User: What chemical problem does this site on a DHHA1 domain-containing protein from a Verrucomicrobiota bacterium pose for a nanobody?

Expert: It combines a strand, offering backbone hydrogen bonds, with a largely hydrophobic helix face bearing a glutamate. A binder must cover greasy surface while satisfying the polar groups it buries. All structures and binding effects here, however plausible, are computed rather than measured.

User: The target is MDHLRAVQGVIVAVFFEELADGKVRVSMRSKTDAVDACAICQKFGGGGHTLAAGARVRGTLADVEERVLAEVCVRVEACPPQSS

The starting nanobody, numbered sequentially, is QVQLVESGGGLVQAGGSLRLACIASGRTFSYLTDAWFRQAPGKEREFVAAISAILGTTYYGESVKGRFTISRDNAKNTVYLQMNRLKPEDTAVYFCAAVRFVIGIPTEEEDFDFWGQGTQVTVSS

Folding the sequences together gives this model.
């Protein structure tokens, strides 16, 4: 688990797009079954496949970014180093 | 709408040093992963180095490991590439690249959404 974030380059990529209806489109791609993009997106009312999923989340862009990235970091067990 | 501008390129003798800078403007800098790529004439664009704001980690291409150092200055929204012990084979156009919201270290051209115009580095023998 503690080596997940350093192997094979990108582990998880998340994309955010503001929509006209007060929602944010979240698109998520994972390079590892250990980080289940579908399970993450389901917490936000979305879904998809293990390695590619999405959600449409109500909120401001900044708010949705913060909430989704916090969940991804928990799932990857790779909290940002705060000292740098 | 992240815009990237490289600077610091130029002509240097083999064995010398050069420091490239990449200044980001536009949206906030907070979640960027930044990288340097390079492209010599007639060759494919090659990954050089990356630094992640989310993870605080760095990663280097094999040909530059031990000679090049990537770093960030968050106060200036700037990423640097310190290039030491330069060799003629380091001659290339150097590109700054960035992507938001990535966990891990992206190393492929298609992993990056934002690109600078490039700065020429020429290393004479």

Call the best design so far the parent. Binder R100, in CDR3, forms a salt bridge with target E65. Does R100H leave predicted binding better or worse?

Expert: Neither; it looks about equal, so the parent stays. H100 only grazes target V14, while binder I54 gains contact with target L69. The salt bridge seems dispensable here.

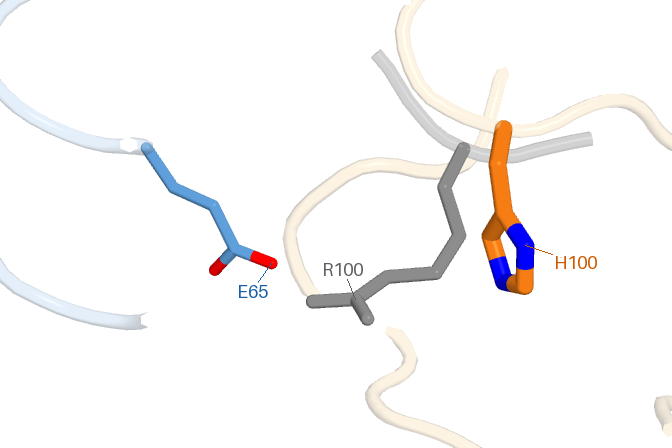
R100H beside target E65, with the old side chain gray, the new one orange and target residues blue. These views use one predicted model apiece and draw its polar contacts as dashes; the text follows the consensus of the predictions, so the two can differ.

User: Binder Y31, in CDR1, rests on target L69. Does Y31G with R100S, which removes the bridging arginine, make a weaker binder?

Expert: Yes, far weaker in the prediction, with no reliable pose. Shrinking both side chains may leave the helix uncovered.

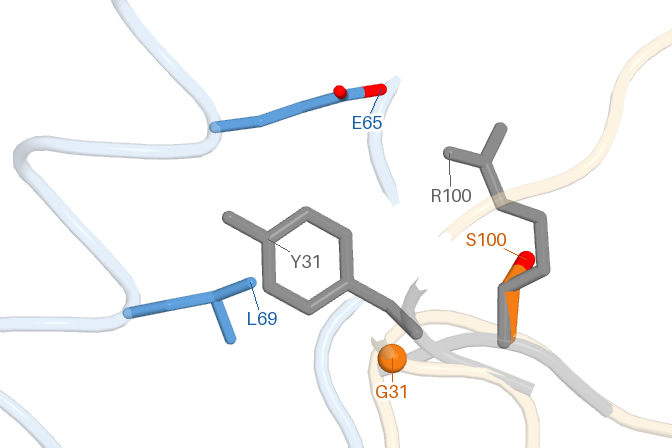
Y31G and R100S overlaid on the parent's pose, near target E65 and L69.

User: Binder G104, in CDR3, brushes target G9, V10 and I11. How does the G104R variant stack up against the parent?

Expert: Far behind in predicted binding, and its placement is uncertain. There may be little room for a side chain beside the target's loop.

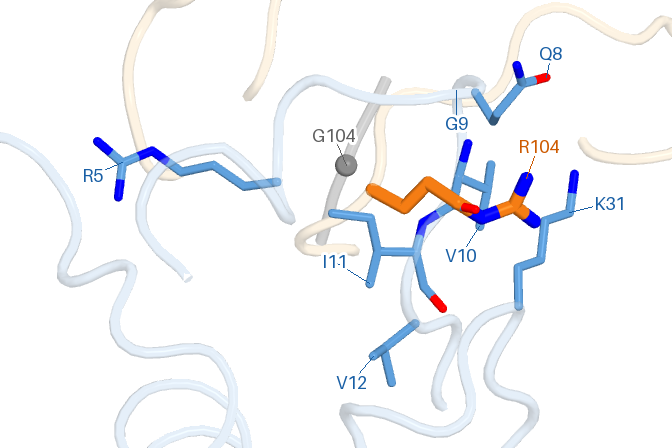
G104R overlaid on the parent's pose, near target G9, V10 and I11.

User: Binder I103 makes backbone hydrogen bonds with target I11 and V12 and packs against V12, V72 and V76. Assess whether I103M, with G104L next door, damages binding.

Expert: It does; predicted binding suffers badly, and no dependable pose emerges. Losing the glycine could suffice, so methionine cannot be judged separately.

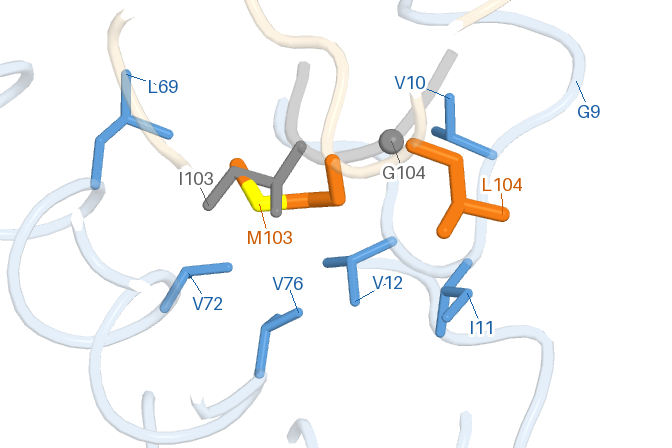
I103M and G104L near target I11, V12, V72 and V76.

User: Binder F101 pairs its backbone with target V14 and contacts V14, F16, E65 and L69. Binder V102 lies against target V10 and A13. Is F101L with V102G better or worse?

Expert: Much worse, by prediction, without a settled binding mode. Both replacements shed hydrophobic surface, and glycine may loosen the backbone pairing.

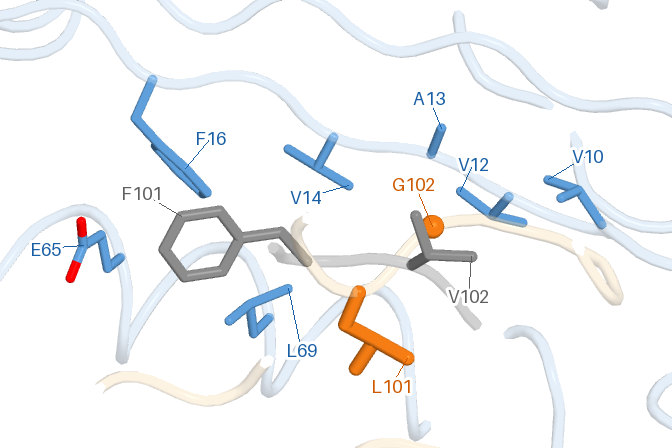
F101L and V102G overlaid on the parent's pose, near target V10, A13, V14 and F16.

User: Binder I105 hydrogen-bonds through its backbone to target G9. Might I105S, together with R100K at the E65 salt bridge, weaken binding?

Expert: Yes, weaker binding is expected, and the pose is uncertain. Since histidine is tolerated at 100, I suspect the serine, though neither replacement is tested alone.

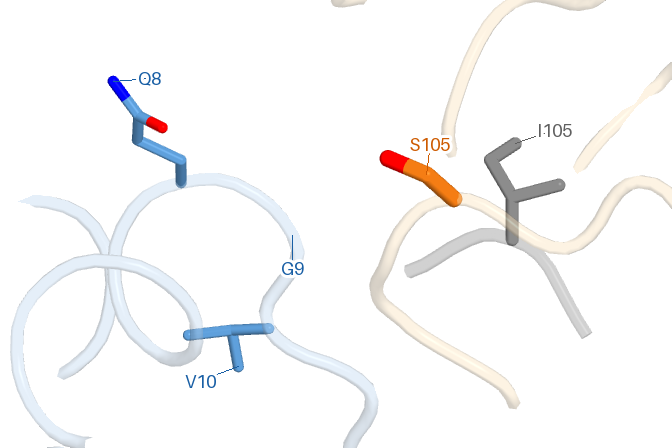
I105S near target Q8, G9 and V10.

User: Binder S30 has no steady target contact, while V102 touches target V10 and A13. How does S30G with V102I compare?

Expert: It is predicted to trail the parent, with no trustworthy pose. Isoleucine might crowd the strand, or glycine might loosen CDR1.

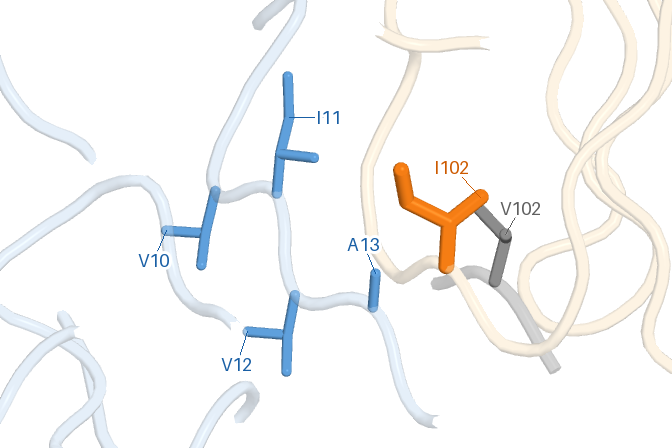
V102I near target V10 and A13.

User: Back at binder G104, which skims target G9 to I11, does G104W damage binding?

Expert: It does, severely, in the model. The variant cannot be placed confidently, and the bulky indole plausibly does not fit.

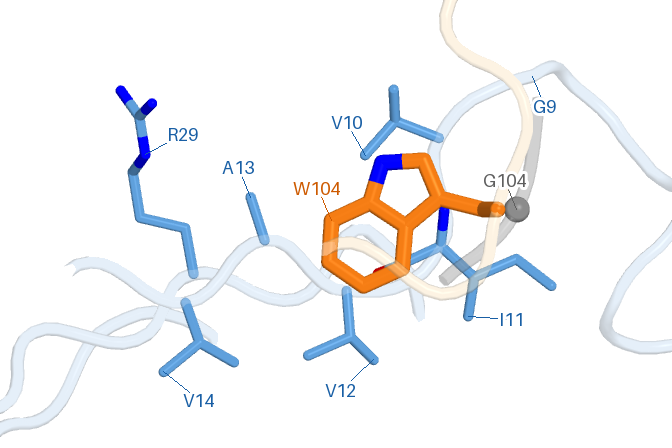
G104W overlaid on the parent's pose, near target G9, V10 and I11.

User: Is the smaller G104V, beside that same loop, better or worse than the parent?

Expert: Far worse as computed, again without a reliable pose. Charged, aromatic and aliphatic replacements all fare badly, suggesting that this position needs glycine's tiny size or backbone freedom.

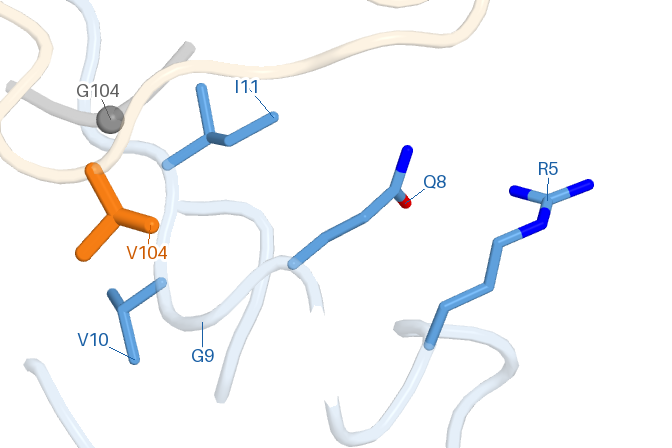
G104V near target G9, V10 and I11.

User: Binder R27 in CDR1 and G56 in CDR2 make no steady target contact. Does R27I with G56S make a weaker binder?

Expert: Not weaker; it is predicted to be stronger and becomes the parent. Neither new residue holds a steady contact, so the contacts do not explain the gain.

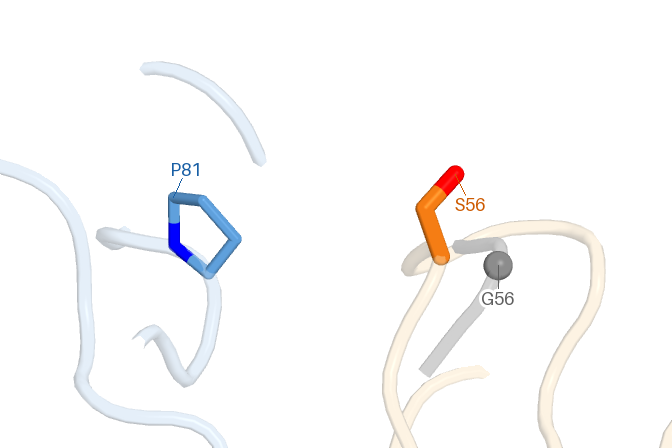
G56S near target P81.

User: Binder I103 still pairs with target I11 and V12 and touches V72 and V76, while binder P106 grazes target G9 and V10. How does I103Y with P106M stack up?

Expert: Far behind in the prediction, with its position unresolved. Tyrosine may be too large against the helix, or losing proline may relax CDR3.

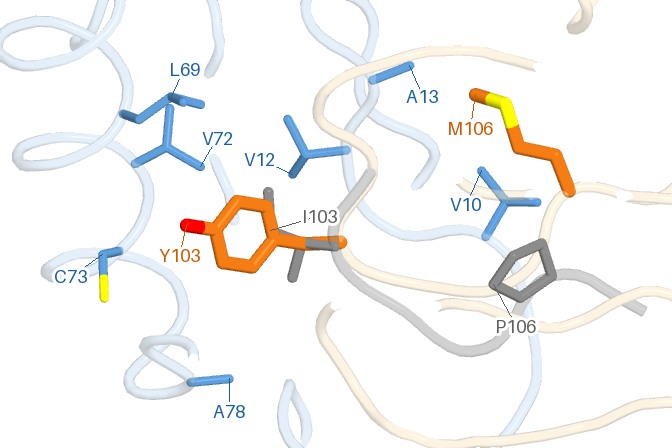
I103Y and P106M near target V10, V12 and V72.

User: Binder F101 bonds to target V14's backbone and lies against V14, F16, E65 and L69. Assess whether F101W damages binding.

Expert: It doesn't; predicted binding improves, and W101 is carried forward. It keeps the backbone bond, packs against target V14, F15 and F16, and hydrogen-bonds to E65. Binder Y31 gains contact with E65, while binder Y59 loses a hydrogen bond to target Q8. Indole probably suits this spot by combining a broad hydrophobic face with an NH for the glutamate.

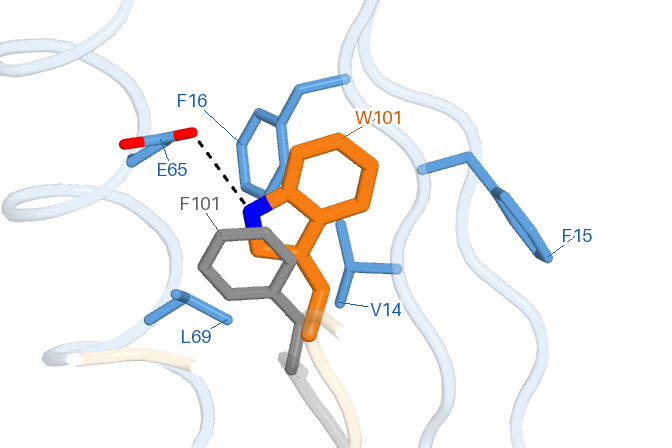
F101W among target V14, F15, F16, E65 and L69.

User: Binder Y31 now leans on target E65 and L69. Does Y31V leave binding better or worse?

Expert: Better, according to the model, giving a new parent. V31 keeps the L69 contact, and binder Y59 regains its bond to target Q8. A compact hydrophobic group may fit more easily alongside the tryptophan.

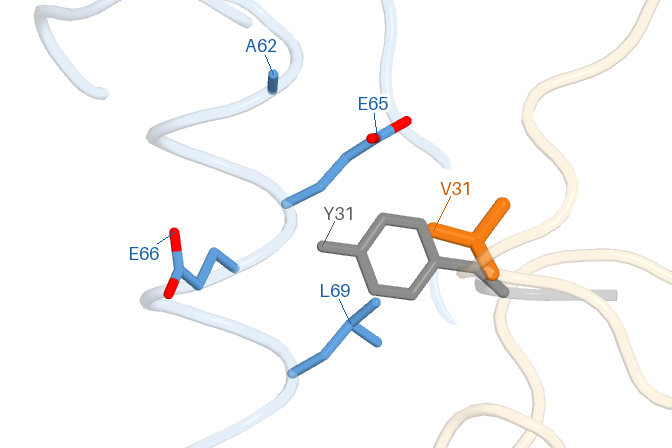
Y31V near target E65 and L69.

User: Binder W101 covers target V14 to F16 and bonds to V14 and E65. Would reverting it with W101F weaken this parent?

Expert: Yes, predicted binding is far weaker. F101 keeps the backbone bond and touches target L69, but loses the F15 contact and the E65 hydrogen bond. Binder V31 and I54 both leave L69, and a new salt bridge from binder D111 to target K31 does not compensate. Valine at binder position 31 may depend on the larger ring.

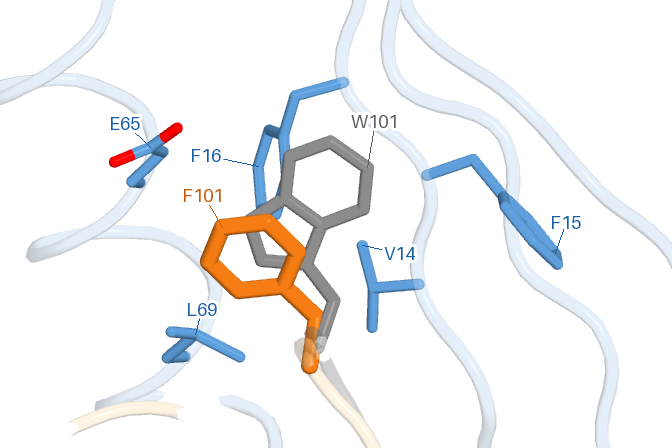
W101F among target V14, F15, F16, E65 and L69.

User: Binder Y59, in CDR2, packs against and hydrogen-bonds to target Q8, while binder D111, in CDR3, brushes target V10. How does Y59N with D111L compare?

Expert: It falls far behind in predicted binding. N59 has no steady contact, and L111 still only grazes V10. Uncovering Q8 may be costly, though losing the aspartate could also matter.

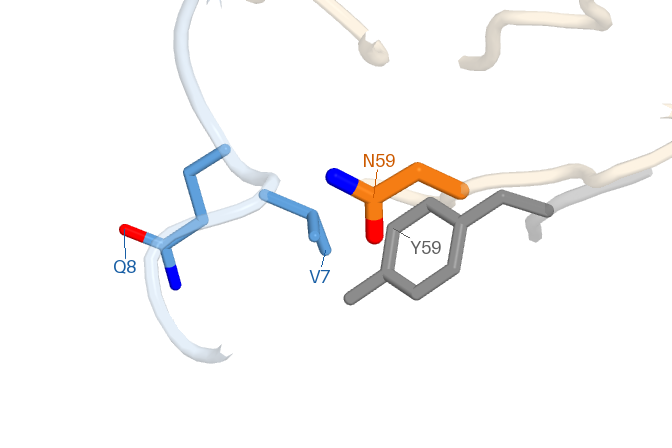
Y59N near target V7 and Q8.

User: Binder T28, in CDR1, scarcely reaches target E65. Does T28R, with Y59L at the Q8 contact, damage binding?

Expert: It doesn't; modelled binding improves, and both replacements are kept. R28 packs against target A62 and E65 and forms a salt bridge with E65. L59 covers Q8 without the hydrogen bond. Target V7 gains packing from binder L55 and a backbone bond from binder I105. The new charge pair may help, and packing may matter more than hydrogen bonding at 59, but the effects cannot be separated.

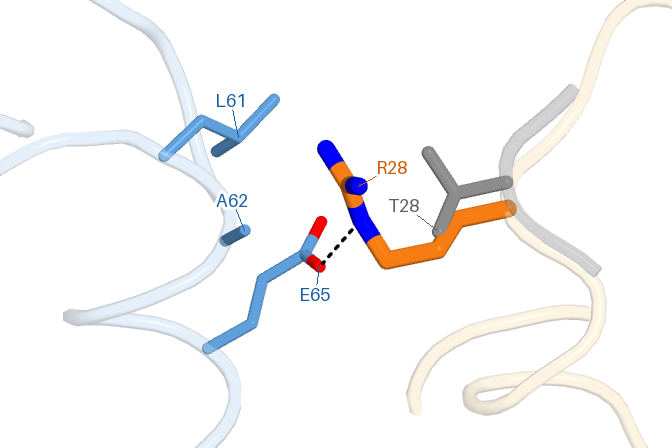
T28R near target L61, A62 and E65.

User: Which design is best overall?

Expert: That variant, which has a confidently modelled interface and is predicted to bind far better than the start. It carries R27I, T28R, Y31V, G56S, Y59L and F101W.

Its sequence is QVQLVESGGGLVQAGGSLRLACIASGIRFSVLTDAWFRQAPGKEREFVAAISAILSTTLYGESVKGRFTISRDNAKNTVYLQMNRLKPEDTAVYFCAAVRWVIGIPTEEEDFDFWGQGTQVTVSS

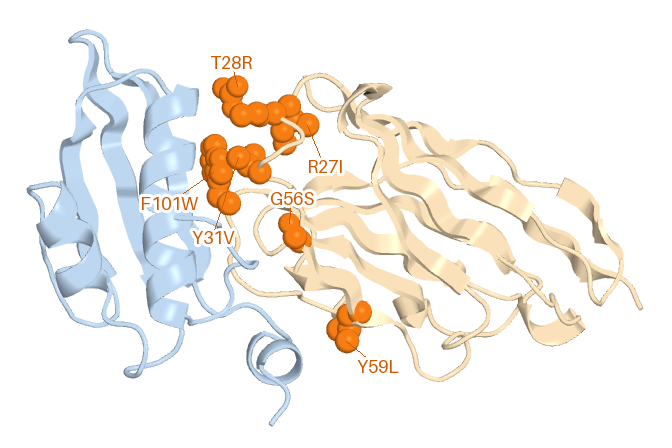
The final complex, with the target pale blue, the binder pale orange and changed side chains as orange spheres.

User: What does this target want from a binder?

Expert: The predictions favor a CDR3 whose backbone pairs with the target: binder 101 with V14, 103 with I11 and V12, and 105 with V7 and G9. Tryptophan is preferred at 101, covering target V14 to F16 and bonding to E65, and glycine at 104. The best design retains I103 against target V12, V72 and V76, plus V102 and P106 against V10, though these are only ever changed in combinations.

Around that core, the models favor compact hydrophobic side chains, with binder V31 and I54 on target L69, L55 on V7 and A78, and L59 on Q8. Binder R28 supplies a positive partner for target E65, and S56 rests on target P80. They argue against side chains at 104, against reverting 101 to phenylalanine once 31 is valine and, more tentatively, against trading hydrophobic contacts for glycine or small polar residues.